Scientist: A leucine on a helix of the target, an HTH marR-type domain-containing protein, sits surrounded by nonpolar side chains from a 63-residue minibinder.

The target sequence is MLKDLTPQNEAADYRLEEQIGFKLRLANQKHLEVFARLMPDVTPTQFAVVAKLRDEGTISQNHLGRLVGMDAATTKGVVDRLRKKGLLHSTPSQTDMRRLEISLTDEGRSFAEDAVVTALEISRQTVSNLTPREVERLQDLLDKL

The starting binder is MDVYEQLRDGHRRHGFSRWELVRLFLKLYYALPKSERREAVRAFFRAMRELFGPKGPAAAAAQ

How do they meet?

Colleague: That leucine is target Leu120, which touches binder Val22, Phe25 and Leu26 on helix 2 and Phe44 on helix 3. Binder Trp19 lies against target Ser123, Arg124, Val127, Pro132 and Val135. All structures and binding outcomes here are computed, not measured.

Scientist: Binder Leu26 rests against target Leu120 and Arg124. Is binding impaired by p.Leu26Asn?

Colleague: Yes, predicted binding is severely impaired, and no reliable binding arrangement emerges. Asparagine's short, polar side chain probably covers target Leu120 poorly. The starting design remains the current lead.

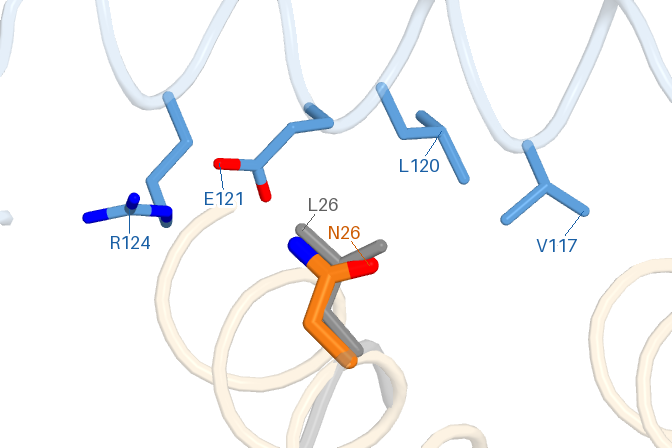
Binder p.Leu26Asn is overlaid on the earlier pose, with the old side chain gray, the new one orange, and target Val117, Leu120, Glu121 and Arg124 blue. In every panel, a dashed line is a polar contact in that particular model; a bond that most other predictions lack is treated as absent in the text.

Scientist: On helix 3, binder Phe45 touches target Arg54 and Val116. Briefly, what is the expected effect of p.Phe45Leu?

Colleague: It is expected to enhance binding, and this variant becomes the current lead. Leucine keeps target Val116 but leaves Arg54. Binder Tyr30 gains a hydrogen bond to target Glu121, binder Arg38 a salt bridge to target Glu113, and binder Val41 a contact with target Val116, while binder Glu20 leaves target Pro132. The smaller side chain may let the helices settle more favorably.

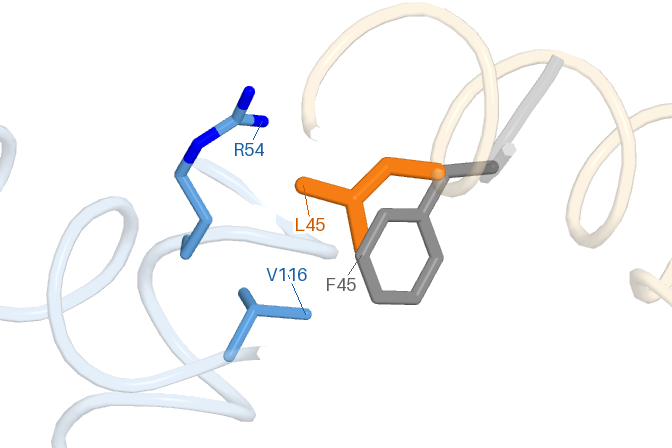
Binder p.Phe45Leu is shown with target Arg54 and Val116.

Scientist: Binder Ala61, on helix 4, has no stable target contact. What happens to affinity with p.Ala61Leu?

Colleague: Predicted affinity holds about steady. Leucine finds no lasting partner either, so its extra surface apparently goes unused. The mutation is not kept.

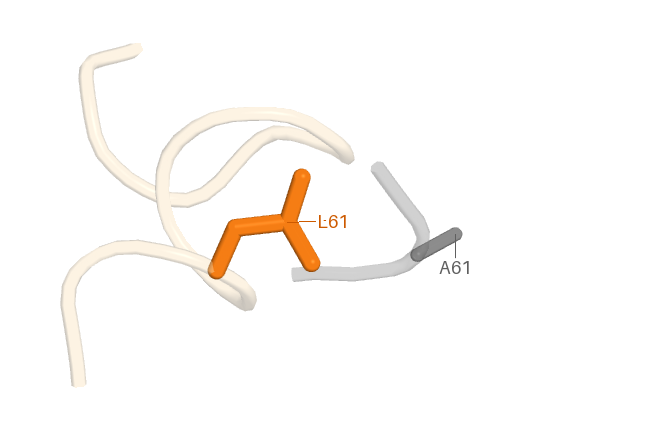
Binder p.Ala61Leu is shown with the old binder overlaid on the new pose and no target residue nearby.

Scientist: Binder Arg18 has no steady contact, Tyr29 touches target Val117, Arg38 pairs with target Glu113 and Asp114, and Phe44 covers target Val116 and Leu120. Following p.Arg18Tyr, p.Tyr29Phe, p.Arg38Leu and p.Phe44Ile, how does the variant compare with the current lead?

Colleague: It is predicted to bind far worse, with no dependable placement. Leucine cannot form salt bridges, and isoleucine lacks phenylalanine's broad face. Either could matter, but these mutations cannot be judged separately.

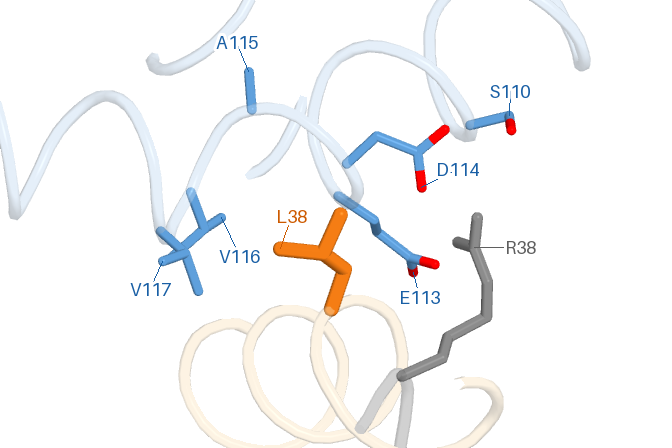
Binder p.Arg38Leu is overlaid on the earlier pose near target Ser110, Glu113, Asp114 and Val117.

Scientist: Binder Val41, on helix 3, sits against target Val116. Tell me whether p.Val41Leu affects binding.

Colleague: It seems to: modelled binding weakens sharply, and the binder's position becomes uncertain. Both side chains are nonpolar, so leucine may simply be too long for the space.

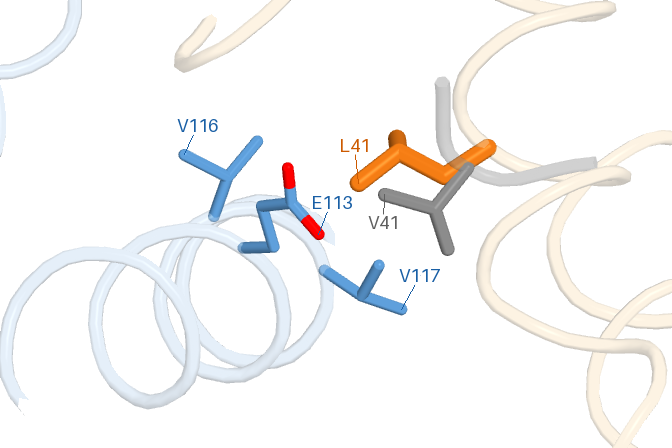
Binder p.Val41Leu is shown with target Glu113, Val116 and Val117.

Scientist: Binder Phe25 spans target Val117 and Leu120. Is binding impaired by p.Phe25Arg?

Colleague: Yes, greatly, in the prediction, and no convincing complex forms. Burying a charge against those nonpolar side chains would likely cost arginine its water without offering a partner.

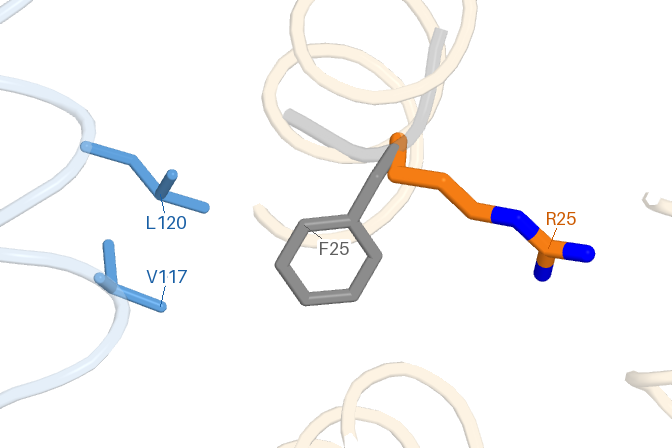
Binder p.Phe25Arg is overlaid on the earlier pose beside target Val117 and Leu120.

Scientist: Binder Leu21 has no stable contact, Arg23 grazes target Pro132, Tyr30 hydrogen-bonds to target Glu121, and Leu45 touches target Val116. In short, what should p.Leu21Asn, p.Arg23Met, p.Tyr30Phe and p.Leu45Phe do together?

Colleague: They are expected to diminish binding greatly, leaving no trustworthy arrangement. Losing the tyrosine hydroxyl and restoring bulk at binder position 45 may contribute, and asparagine may unsettle helix 2. No single cause is isolated.

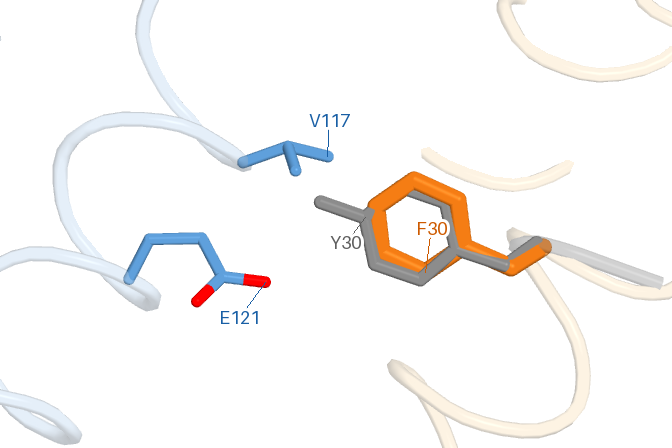
Binder p.Tyr30Phe is overlaid on the earlier pose beside target Val117 and Glu121.

Scientist: What happens to affinity when p.Tyr30Gln alone replaces that helix 2 partner of target Glu121?

Colleague: Predicted affinity falls. Glutamine makes no steady target contact. It can donate hydrogen bonds, but here it seems to give up tyrosine's interaction without supplying anything in return.

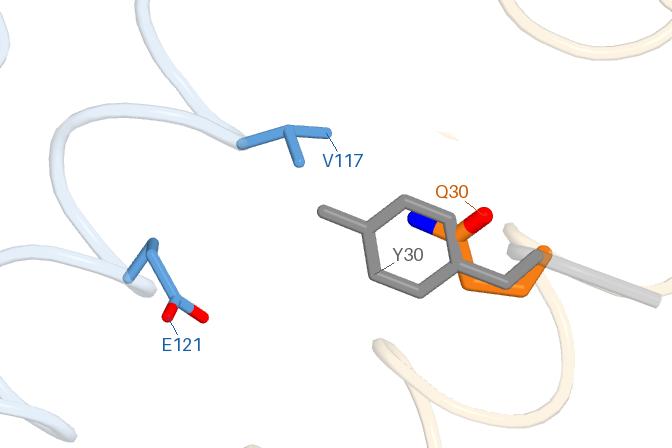
Binder p.Tyr30Gln is shown with target Val117 and Glu121.

Scientist: Binder Asp2, in the opening loop, has no lasting target contact. How does p.Asp2Ser compare with the current lead?

Colleague: The variant is predicted to bind far worse and cannot be placed reliably. The contacts do not explain this.

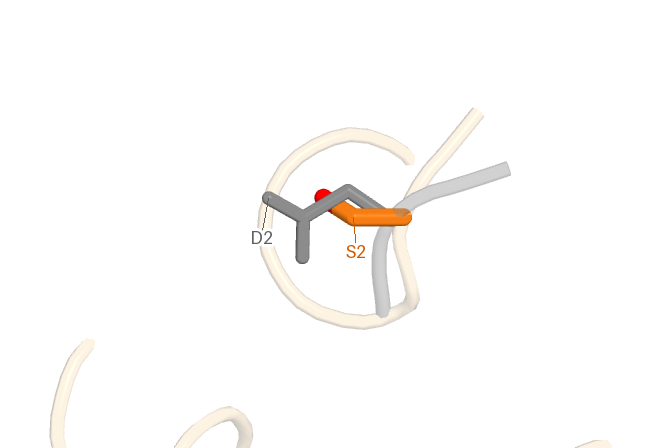
Binder p.Asp2Ser is overlaid on the earlier pose, with no target residue nearby.

Scientist: Binder Arg23, on helix 2, only brushes target Pro132. Tell me whether p.Arg23Met alone affects binding.

Colleague: It seems to: predicted binding improves, and the mutation joins p.Phe45Leu in the current lead. Methionine has no steady contact, but binder Ser17 gains a hydrogen bond to target Glu136. The benefit may be indirect, perhaps from removing a positive charge near target Arg124.

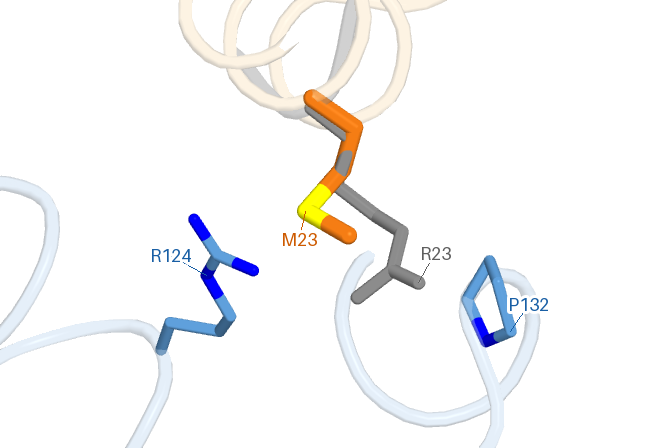
Binder p.Arg23Met is shown with target Arg124 and Pro132.

Scientist: Along binder helix 2, Glu20 lies near the similarly charged target Glu136, Phe25 covers target Val117 and Leu120, Tyr29 touches target Val117, and Tyr30 bonds to target Glu121. Is binding impaired by p.Glu20Asp, p.Phe25Val, p.Tyr29Ala and p.Tyr30Leu?

Colleague: Yes, modelled binding is badly impaired, with no credible docking. Removing those aromatic rings together probably uncovers the target's nonpolar patch, while aspartate retains the negative charge. Each mutation's share is unknown.

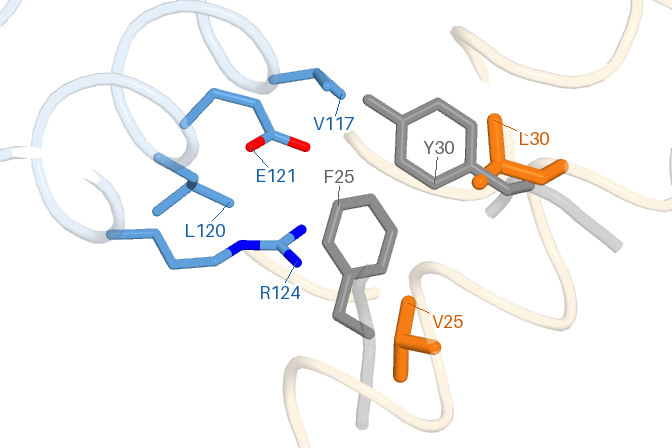
Binder p.Tyr30Leu and p.Phe25Val are overlaid on the earlier pose near target Val117, Leu120, Glu121 and Arg124.

Scientist: Binder Leu45 touches target Val116, while loop residues Phe16 and Lys55 and helix 2's Ala31 lack stable target contacts. Briefly, what is expected from p.Phe16Asp, p.Ala31Ser, p.Leu45Phe and p.Lys55Asn?

Colleague: They are expected to diminish binding. Only the phenylalanine engages the target, at Arg54 and Val116. Binder Glu20 and Leu26 pick up target Pro132 and Arg124, respectively, but binder Tyr30, Val41 and Arg42 lose their respective hydrogen bond or packing with target Glu121, Val116 and Glu113. That largely reverses the earlier shift, suggesting position 45 is involved.

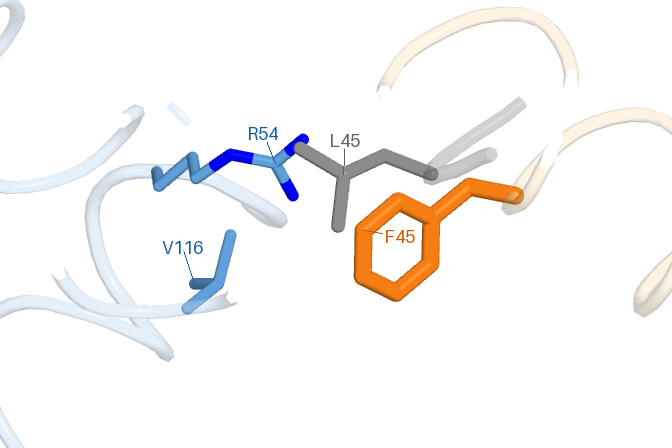
Binder p.Leu45Phe is shown with target Arg54 and Val116.

Scientist: Binder Ala61 still lacks a steady contact. What happens to affinity with p.Ala61Leu now that Met23 is present?

Colleague: Computed affinity stays about level. Leucine again makes no lasting contact, and the current lead keeps alanine.

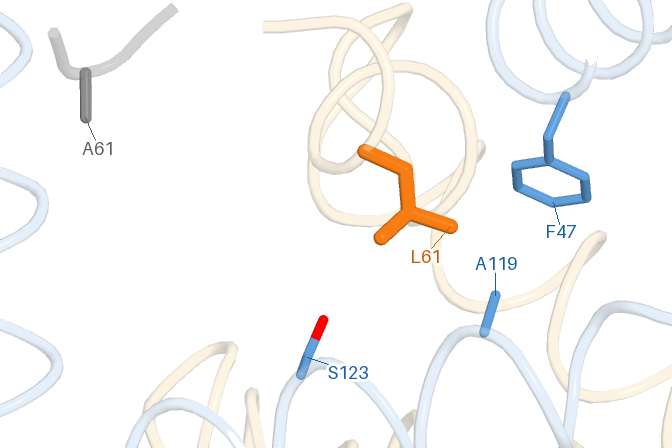
Binder p.Ala61Leu is shown near target Phe47, Ala119 and Ser123, with the old binder overlaid on the new pose.

Scientist: Binder Met23 has no stable contact, Leu26 meets target Leu120, Tyr30 bonds to target Glu121, and Leu45 meets target Val116. Following p.Met23Leu, p.Leu26Phe, p.Tyr30Ser and p.Leu45Arg, how does the variant compare?

Colleague: It is predicted to bind far worse than the current lead, with no well-defined complex. A ring could crowd target Leu120, serine may fall short of Glu121, and arginine brings charge beside Val116. These possibilities remain entangled.

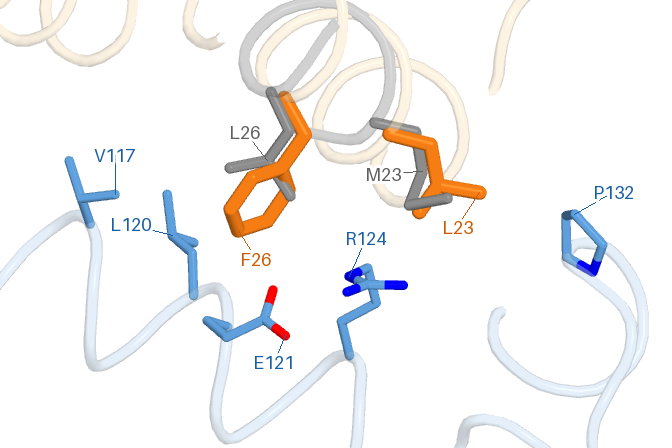
Binder p.Leu26Phe and p.Met23Leu are shown with target Val117, Leu120, Glu121, Arg124 and Pro132.

Scientist: Tell me whether p.Leu45Phe alone, at the contact with target Val116, affects binding.

Colleague: It seems to: predicted binding weakens. Phenylalanine keeps target Val116 and adds Arg54, and binder Glu20 and Leu26 again reach target Pro132 and Arg124. However, binder Val41 slides from target Val116 to Val117, binder Tyr30 loses its hydrogen bond, and binder Arg42 stops resting against target Glu113. The ring alone apparently suffices to seat the binder less favorably.

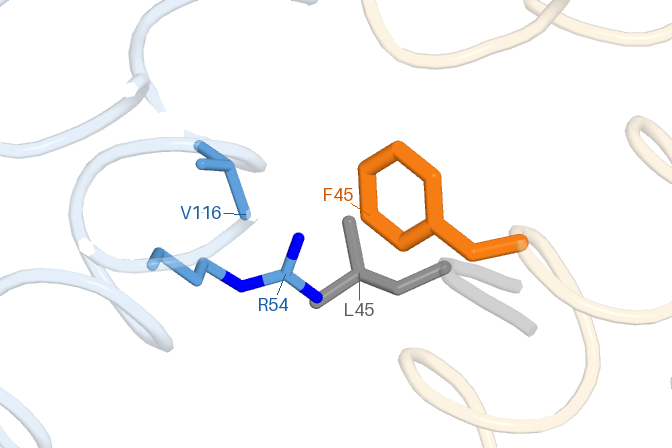
Binder p.Leu45Phe is shown beside target Arg54 and Val116.

Scientist: Binder Lys34, on helix 3, has no steady target contact. Is binding impaired by p.Lys34Arg?

Colleague: No, it is predicted to be roughly preserved. Arginine keeps the charge and likewise finds no partner, which probably explains the indifference. Lysine stays.

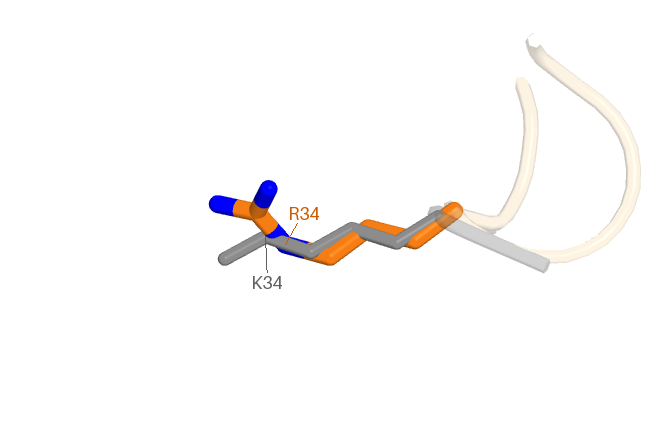
Binder p.Lys34Arg is shown with no target residue close enough to draw.

Scientist: Binder Tyr30 bonds to target Glu121, while binder Phe16, Met23 and Ala61 lack stable contacts. In short, what is expected from p.Phe16Gln, p.Met23Leu, p.Tyr30His and p.Ala61Leu?

Colleague: They are expected to enhance binding, and all enter the current lead. Binder Leu23 and Leu26 now lie against target Arg124, and binder Leu61 reaches target Phe47. Binder Gln16 and His30 have no steady contact, so the hydrogen bond is dispensable here. New nonpolar packing may compensate, but no mutation earns individual credit, and p.Ala61Leu alone makes little difference.

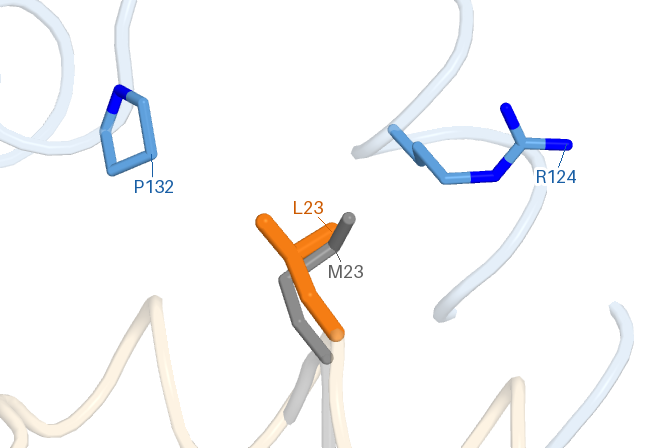
Binder p.Met23Leu is shown with target Arg124 and Pro132.

Scientist: Binder Tyr29, on helix 2, leans on target Val117. What happens to affinity with p.Tyr29Met?

Colleague: Predicted affinity falls steeply, so tyrosine stays. Methionine still touches target Val117, and the contacts alone do not explain the drop. A rigid ring may fill that space better than a flexible chain.

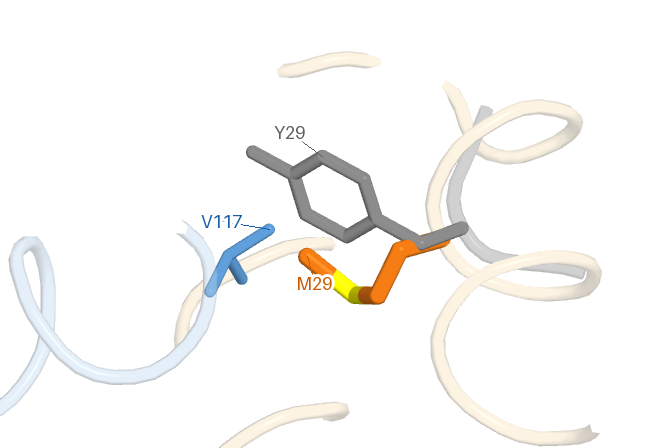
Binder p.Tyr29Met is shown with target Val117.

Scientist: Which design comes out best overall?

Colleague: The one carrying p.Phe16Gln, p.Arg23Leu, p.Tyr30His, p.Phe45Leu and p.Ala61Leu relative to the start. It is predicted to bind far better than the starting binder, with a confidently modelled interface.

Its sequence is MDVYEQLRDGHRRHGQSRWELVLLFLKLYHALPKSERREAVRAFLRAMRELFGPKGPAAALAQ

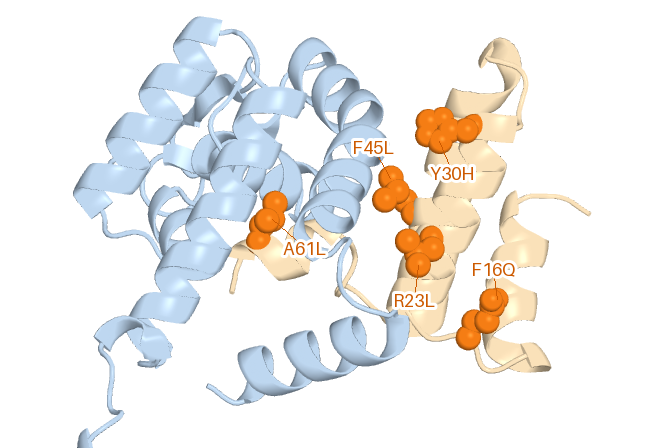
The final complex shows the target in pale blue and the binder in pale orange, with side chains that differ from the start as orange spheres.

Scientist: What does this target want from a binder?

Colleague: The predictions favor closely fitted nonpolar cover over target Val116, Val117 and Leu120. On the binder, that means aromatic Phe25 and Tyr29, aliphatic Leu26, compact Val41, and leucine rather than phenylalanine at 45. Binder Phe44 shares that patch, though it is never changed alone.

Around this core, the best model pairs positive binder Arg38 with target Glu113 and Asp114, and binder Arg42 with target Glu113. Binder Leu23 and Leu61 extend the packing to target Arg124 and Phe47. Binder Trp19 supplies a broad ring and Ser17 a hydrogen bond to target Glu136, although neither is varied.

The predictions disfavor asparagine or arginine in the nonpolar core, extra bulk at binder positions 41 and 45, methionine at 29 and glutamine at 30. They also favor keeping binder Asp2, since a residue without target contacts is not necessarily free to change.